Nanobody mutations against a Phaeodactylibacter DUF1826 protein

Target, a DUF1826 domain-containing protein (possibly one domain of it): MLNETVSITGCLQSENRAELQSIHQPEYQAGIWRRALPAALSEASLELLNSSWESFRFSGPVEELPAQLEQAGIHPLLKAEVLSQATWFAELMENQPLWLFFGKVQKDMCRRFHTDINTLRLLCTYYGPGTLWVRPDAIDHQKAAKGTNEEMVKDPDGVFQAGTGEVLLIKGALHEQSQYGAALHRSPAVQQSGESRLLLRIDTGGAFNFS

Starting nanobody: QVQLVESGGGLVQAGDSLRLSCAASGRTEGILLMAWFRQAPGKEREFVAAILWKNGKTYYADSVRGRFTISKDNAKNTVNLRMNSLKSEDTAIYYCAAKAPSPSSRSRFGPLIIYWGQGTQVTVSS

This is the structural model for those sequences.
Amino acid sequence: MLNETVSITGCLQSENRAELQSIHQPEYQAGIWRRALPAALSEASLELLNSSWESFRFSGPVEELPAQLEQAGIHPLLKAEVLSQATWFAELMENQPLWLFFGKVQKDMCRRFHTDINTLRLLCTYYGPGTLWVRPDAIDHQKAAKGTNEEMVKDPDGVFQAGTGEVLLIKGALHEQSQYGAALHRSPAVQQSGESRLLLRIDTGGAFNFS
Amino acid sequence: QVQLVESGGGLVQAGDSLRLSCAASGRTEGILLMAWFRQAPGKEREFVAAILWKNGKTYYADSVRGRFTISKDNAKNTVNLRMNSLKSEDTAIYYCAAKAPSPSSRSRFGPLIIYWGQGTQVTVSS
């Protein structure tokens, strides 16, 4: 049942992943594929979190990813999921080489609101809370470089969070087609709760990604 | 090809200021950003500051925020780093970097290449 999807300034929202191909239009700084994570994928994710497995990393052309995924030590459904997202993201980025991380995250990596110095980044959380971002008109731009999270945000109702399983695209500072610039975002605070997150992160950076 | 040449390093006392400069030459029209990194002995190279070439927006590592200022001179293809309130922890080789699309790529998202300078030593004595 559609209840009103809240319009978010600068954010492309869709229940259809293919529609997020418009992310490169200048009016968007972020995009989100609204989906419920399939139950089997949630179960595979929990199994992985309860195991000794830690992470999988990949860099290179997406065509090389399947062979490396076979050695990643993860459930076949998760391999298919990672490959599907990576293949789609590669197409979105004109088949440029990828930097990919899929792994457990047990500490608050980037708790401070920040922008990335890259072109575009895909984030999806398969277990645990998702990434937070701020619509551009809720940002106090004079305080964004030095303020606390609360000082950077002049309208708290302008802070949004991706649900578990939702796929978030974030434009970075090197994306030349962004009316609002790079999206201000952060990791959720999980350190006090002891929560673990299972995170997929993909971008098209060089060896020195300035994020 | 982009060539980067740093200058302005030296030996100073804690609390002093220094200004580093980096001149870019060669195929400079595609540069998207310029940055400073530093490497202390026995440590990995770390980000210091960056400036976007098109709009001048700046970024700083937390360790230097409020003390260092990056700026650019479009006419000279030069980026500067003014370093105030220097501490002994700022002692390092400072490297200029530029990030630009590969010259052979036809994609607007083509692979980004990082060019590095040779570095300039900054030593802060107590």

The site lay mostly on target loops, with hydrophobic side chains (Ile117, Leu174, Phe208, Phe210) alongside polar ones (His24, Glu94, Gln96, Glu176). The nanobody approached it with all three CDRs and the framework residues Phe37 and Phe47. Numbering runs sequentially along each chain rather than following an antibody scheme. All structures and outcomes here were computed, not measured. Every mutation was in the nanobody, and each design was compared with the working design, the best up to that point.

Isoleucine in place of Phe109, in CDR3, gave a better predicted binder. The phenylalanine had lain against the target's His24, Met93, Glu94 and Thr119. Isoleucine kept His24 and Glu94, reached His175 and made a backbone hydrogen bond to Gln96. The nanobody's Leu32, Pro111 and Leu112 also gained contacts, although its Arg108 lost a salt bridge and hydrogen bond to target Glu94. The smaller, branched side chain may have let the loop settle more closely. This became the working design.

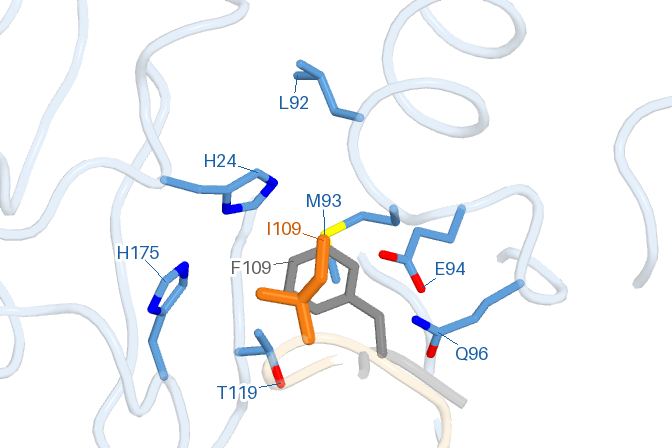
Isoleucine in place of Phe109 near target His24, Glu94, Gln96 and His175, with the old side chain gray, the new one orange and target residues blue. The close-ups each come from a single predicted structure, whose polar contacts are dashed; the discussion ignores those that don't recur across predictions.

With tyrosine in place of Arg108 and glutamine in place of Ile109, the nanobody was a far poorer predicted binder. Arg108 had touched target Gln177, and Ile109 had sat among His24, Glu94 and His175. The variant could not be placed reliably on the target. A polar amide may be ill suited to position 109, but the tyrosine could equally have been responsible.

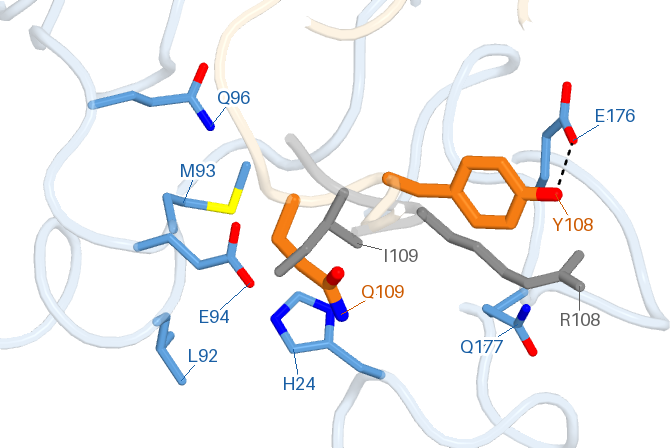
Tyr108 and Gln109 with target His24, Glu94, Gln96 and Gln177.

Phenylalanine in place of Leu52 and serine in place of Lys57, both in CDR2, made a poorer predicted binder. The ring added target Ile117 and Leu174 to leucine's contact with Ala173, while serine lost lysine's faint touch on Thr115. Touching more residues did not amount to a better fit.

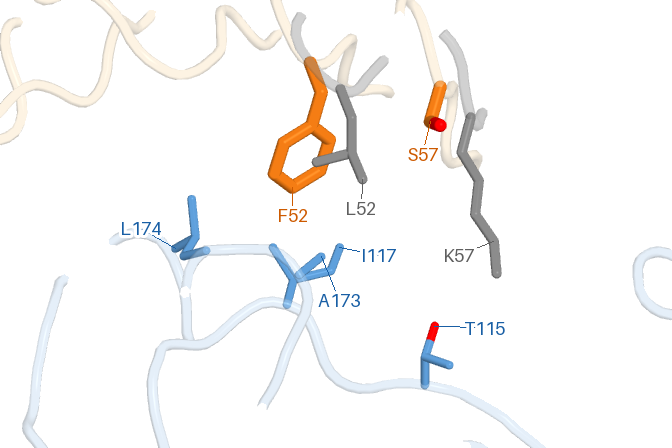
Phe52 and Ser57 with target Thr115, Ile117, Ala173 and Leu174.

A far poorer predicted binder resulted from tryptophan in place of Leu33, in CDR1. Leucine had rested against target Leu174 and Phe208, and with tryptophan no dependable binding position emerged. The surroundings were hydrophobic, so the bulk of the indole was the likelier problem.

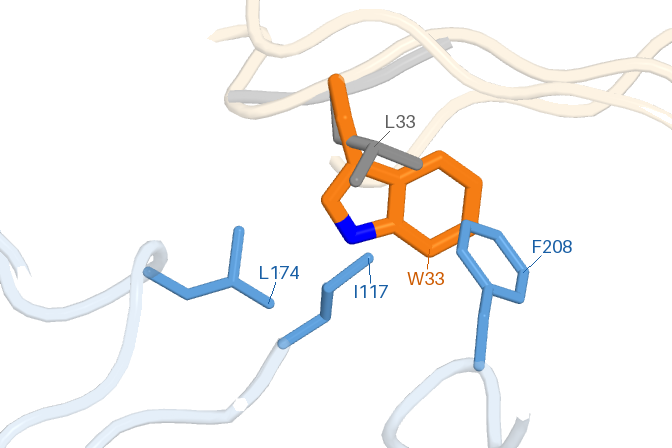
Tryptophan in place of Leu33, laid onto the earlier design's pose, with target Ile117, Leu174 and Phe208.

The design with serine in place of Glu29 and isoleucine in place of Pro111 was a poorer predicted binder. Position 29 had no lasting contact in either form, and isoleucine met target Gln96 as proline had. A few contacts appeared elsewhere, but the nanobody's Ile109 lost its backbone hydrogen bond to Gln96. Proline restricts the backbone and may have held CDR3 in shape for that bond.

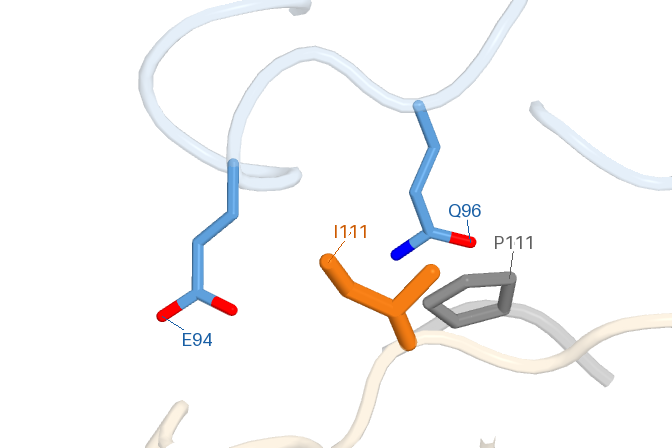
Isoleucine in place of Pro111 with target Glu94 and Gln96.

Glutamate in place of both Tyr59 and Arg108 produced a far poorer predicted binder. These residues had contacted target Ile117 and Gln177, respectively, and the variant's placement was uncertain. Added negative charge plausibly suited neither hydrophobic Ile117 nor a site already carrying Glu94 and Glu176.

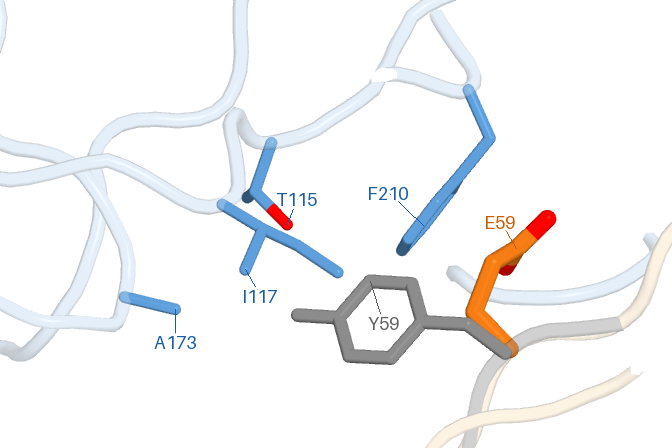
Glutamate in place of Tyr59, laid onto the earlier design's pose, with target Thr115, Ile117 and Ala173.

Leucine in place of Lys99, together with isoleucine in place of Pro111, gave a far poorer predicted binder. Lysine had lain along target Phe208 and hydrogen-bonded to the backbone of Gly206, a bond that leucine's side chain cannot make. No trustworthy complex was modelled, and the loss of the proline, which had touched Gln96, may also have contributed.

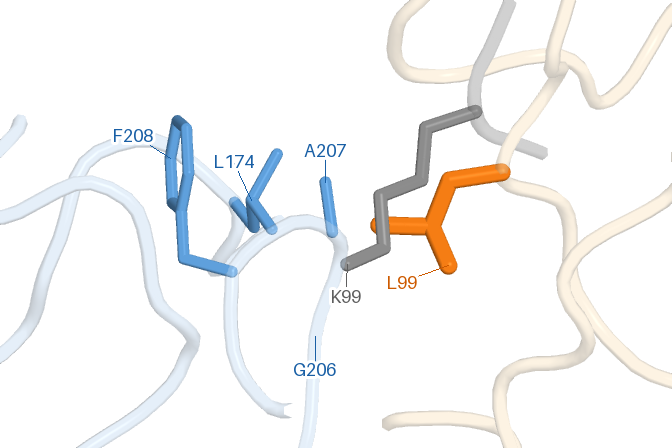
Leucine in place of Lys99 with target Leu174, Gly206, Ala207 and Phe208.

Combining phenylalanine in place of Leu33 with leucine in place of Ile114 yielded a far poorer predicted binder. Both original residues had touched target Phe208, and Leu33 also Leu174. Although the replacements stayed hydrophobic, the variant found no convincing position.

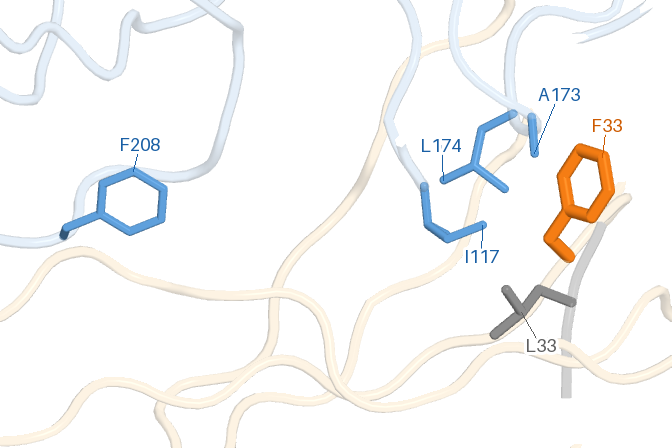
Phenylalanine in place of Leu33 with target Ile117, Ala173, Leu174 and Phe208.

On its own, phenylalanine in place of Leu33 also made a far poorer predicted binder, again without a reliable complex. This mutation was therefore sufficient for a loss like the preceding one. Together with the tryptophan result, it suggested that the space beside target Leu174 and Phe208 could not take an aromatic ring from position 33.

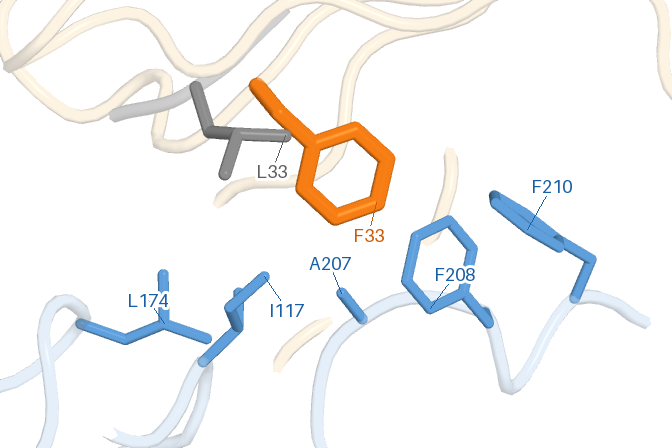
Phenylalanine in place of Leu33 with target Ile117, Leu174, Phe208 and Phe210.

Lysine in place of Pro101 and proline in place of Ile114, both in CDR3, led to a better predicted binder. Pro101 had only grazed target Glu176, whereas lysine formed a salt bridge with it. Pro114 retained little of isoleucine's contact with Phe208. The charge pair was the more visible explanation, though the new proline could also have shaped the loop. Both mutations entered the working design.

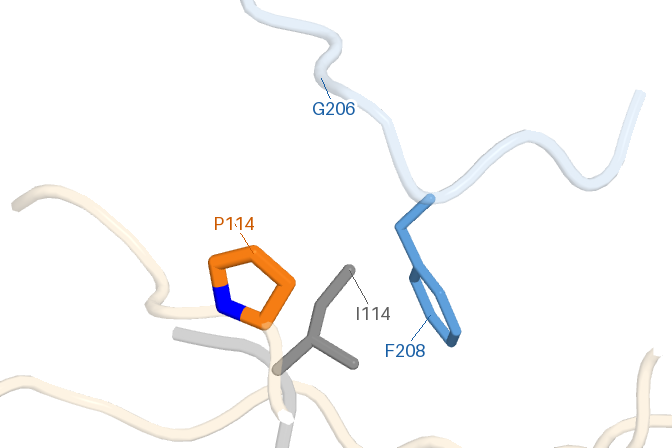
Proline in place of Ile114 with target Gly206 and Phe208.

The nanobody with lysine in place of Ser107 and leucine in place of Ile109 was a poorer predicted binder. Serine had hydrogen-bonded to target Glu94; lysine lay against that residue and bonded to its backbone, forming no salt bridge. Leucine kept His24, Glu94 and the bond to Gln96 and added a backbone bond to Glu94, but lost Thr119 and His175, which isoleucine had been touching. Its different branching may have filled the space less well, though the mutations were not separated.

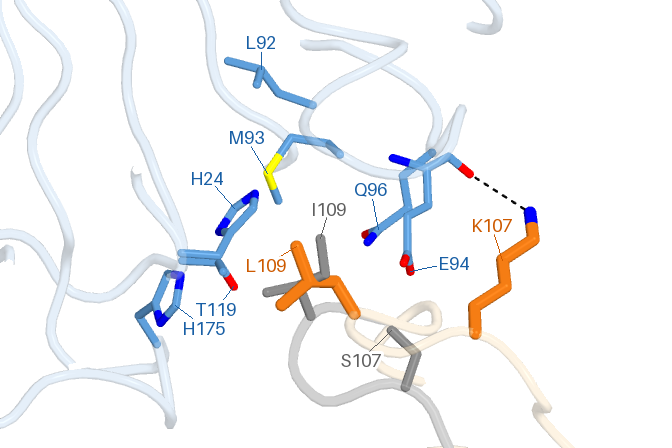
Lys107 and Leu109 with target His24, Glu94, Gln96, Thr119 and His175.

Leucine in place of Tyr59, in CDR2, gave a poorer predicted binder. Both side chains leaned on target Ile117, so the contacts did not explain the difference. Tyrosine's broad ring or its hydroxyl may have offered something leucine could not.

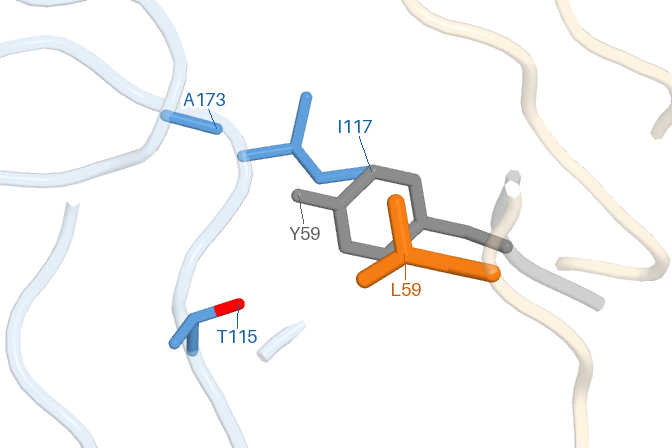
Leucine in place of Tyr59 with target Thr115, Ile117 and Ala173.

Glycine in place of Leu52 with isoleucine in place of Leu112 was a far poorer predicted binder. Lacking a side chain, glycine gave up the contact with target Ala173. Ile112 still met Leu174, but the nanobody's Leu32 came away from Glu176. A cavity or a looser CDR2 was a plausible cause, without excluding the change at 112.

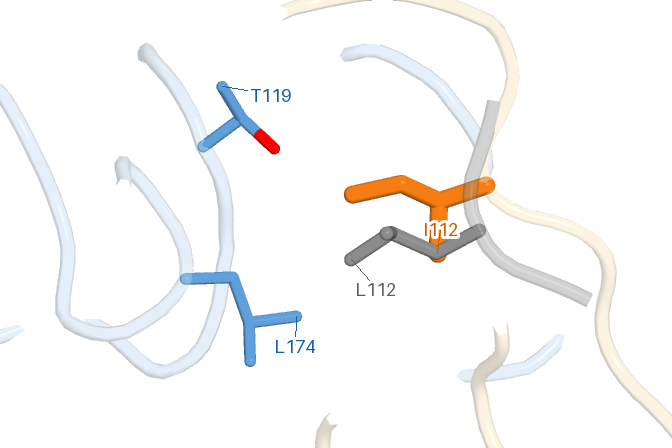
Isoleucine in place of Leu112 with target Thr119 and Leu174.

Glutamine in place of both Leu52 and Ser107 resulted in a poorer predicted binder. Gln52 stayed against target Ala173 and added a hydrogen bond to its backbone, while Gln107 touched Glu94 without serine's hydrogen bond. The nanobody's Ile109 also reached Met93. These gains apparently did not repay the lost bond or the cost of bringing amides into the interface.

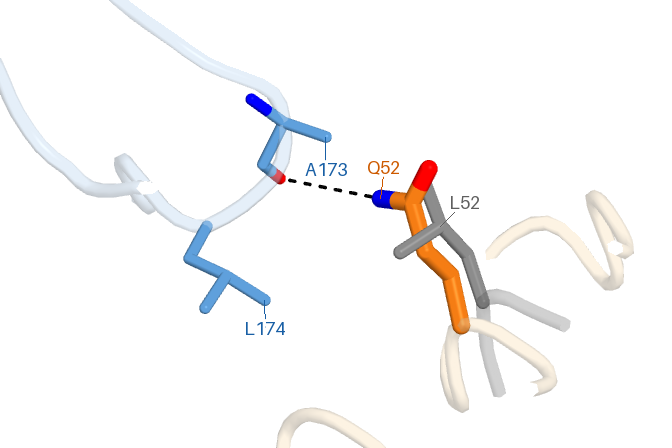
Glutamine in place of Leu52 with target Ala173 and Leu174.

Valine in place of Leu52 and arginine in place of Lys54 produced a better predicted binder. Valine touched target Ala173 more lightly than leucine had, and arginine just reached Glu176, where lysine had made no consistent contact. The nanobody's Tyr59 gained a hydrogen bond to Thr115. A compact residue at 52 may have let CDR2 shift, and arginine may have been attracted to the glutamate, but neither was tested alone. Both were carried into the working design.

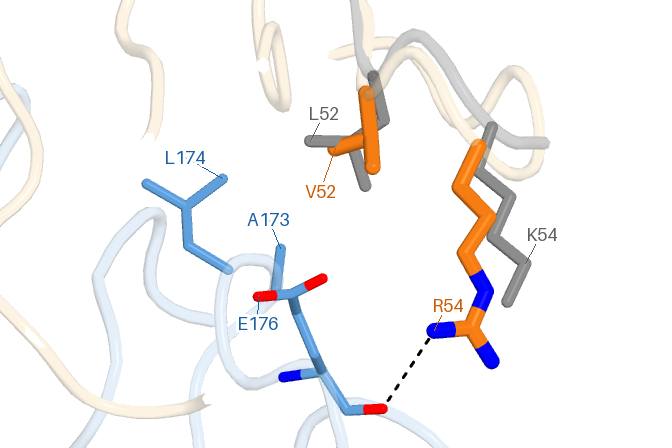
Val52 and Arg54 with target Ala173, Leu174 and Glu176.

Alanine in place of Leu33 and aspartate in place of Lys99 gave a comparable predicted binder. Leucine had by then been touching target Ile117, Leu174 and Phe210; alanine met only Phe208. Aspartate kept lysine's contact with Phe208, added Gly206 and Ala207, and bonded to the backbone of Ala207 instead of Gly205. New contacts from the nanobody's Leu32, Ala35 and Trp116 may have compensated for the lost leucine. The working design stayed unchanged.

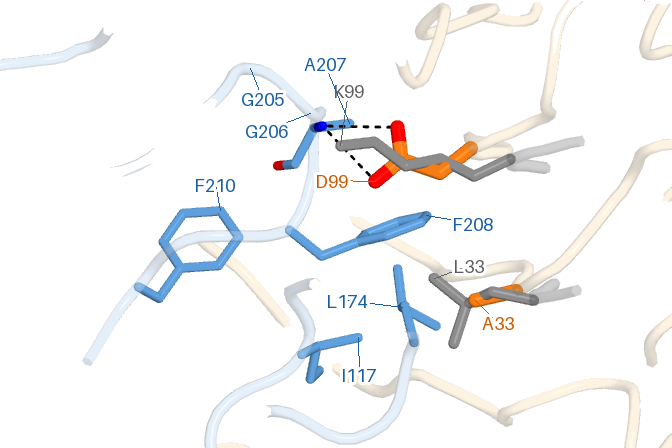
Ala33 and Asp99 with target Leu174, Gly205, Ala207, Phe208 and Phe210.

The best design overall carried Val52, Arg54, Lys101, Ile109 and Pro114. It was a far better predicted binder than the starting nanobody, with moderate confidence in its modelled interface.

Final nanobody: QVQLVESGGGLVQAGDSLRLSCAASGRTEGILLMAWFRQAPGKEREFVAAIVWRNGKTYYADSVRGRFTISKDNAKNTVNLRMNSLKSEDTAIYYCAAKAKSPSSRSRIGPLIPYWGQGTQVTVSS

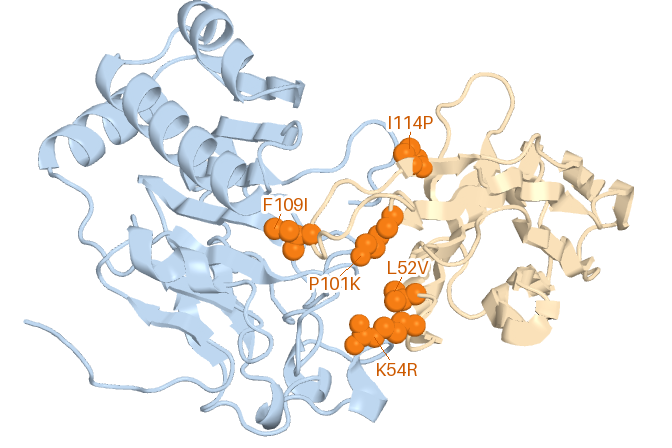
The final complex, with the target pale blue, the nanobody pale orange and side chains that differ from the start as orange spheres.

For this target, the predictions favored hydrophobic cover of Leu174, Phe208 and Phe210, supplied by the nanobody's Leu33, Leu112, Phe37, Phe47 and Trp116. They preferred isoleucine to phenylalanine at 109, beside target His24, Glu94 and His175, and tyrosine to leucine at 59, against Ile117. On evidence from paired mutations, they also favored positive charge facing target Glu176, especially at 101, a compact hydrophobic residue at 52, serine at 107 bonding to Glu94, proline at 111, and a side chain at 99 able to hydrogen-bond to the target backbone from Gly205 to Ala207. The clearest thing to avoid was an aromatic residue at 33. Glycine at 52, glutamine at 109 and glutamates at 59 and 108 appeared only in far poorer predicted binders, though each came with a second mutation.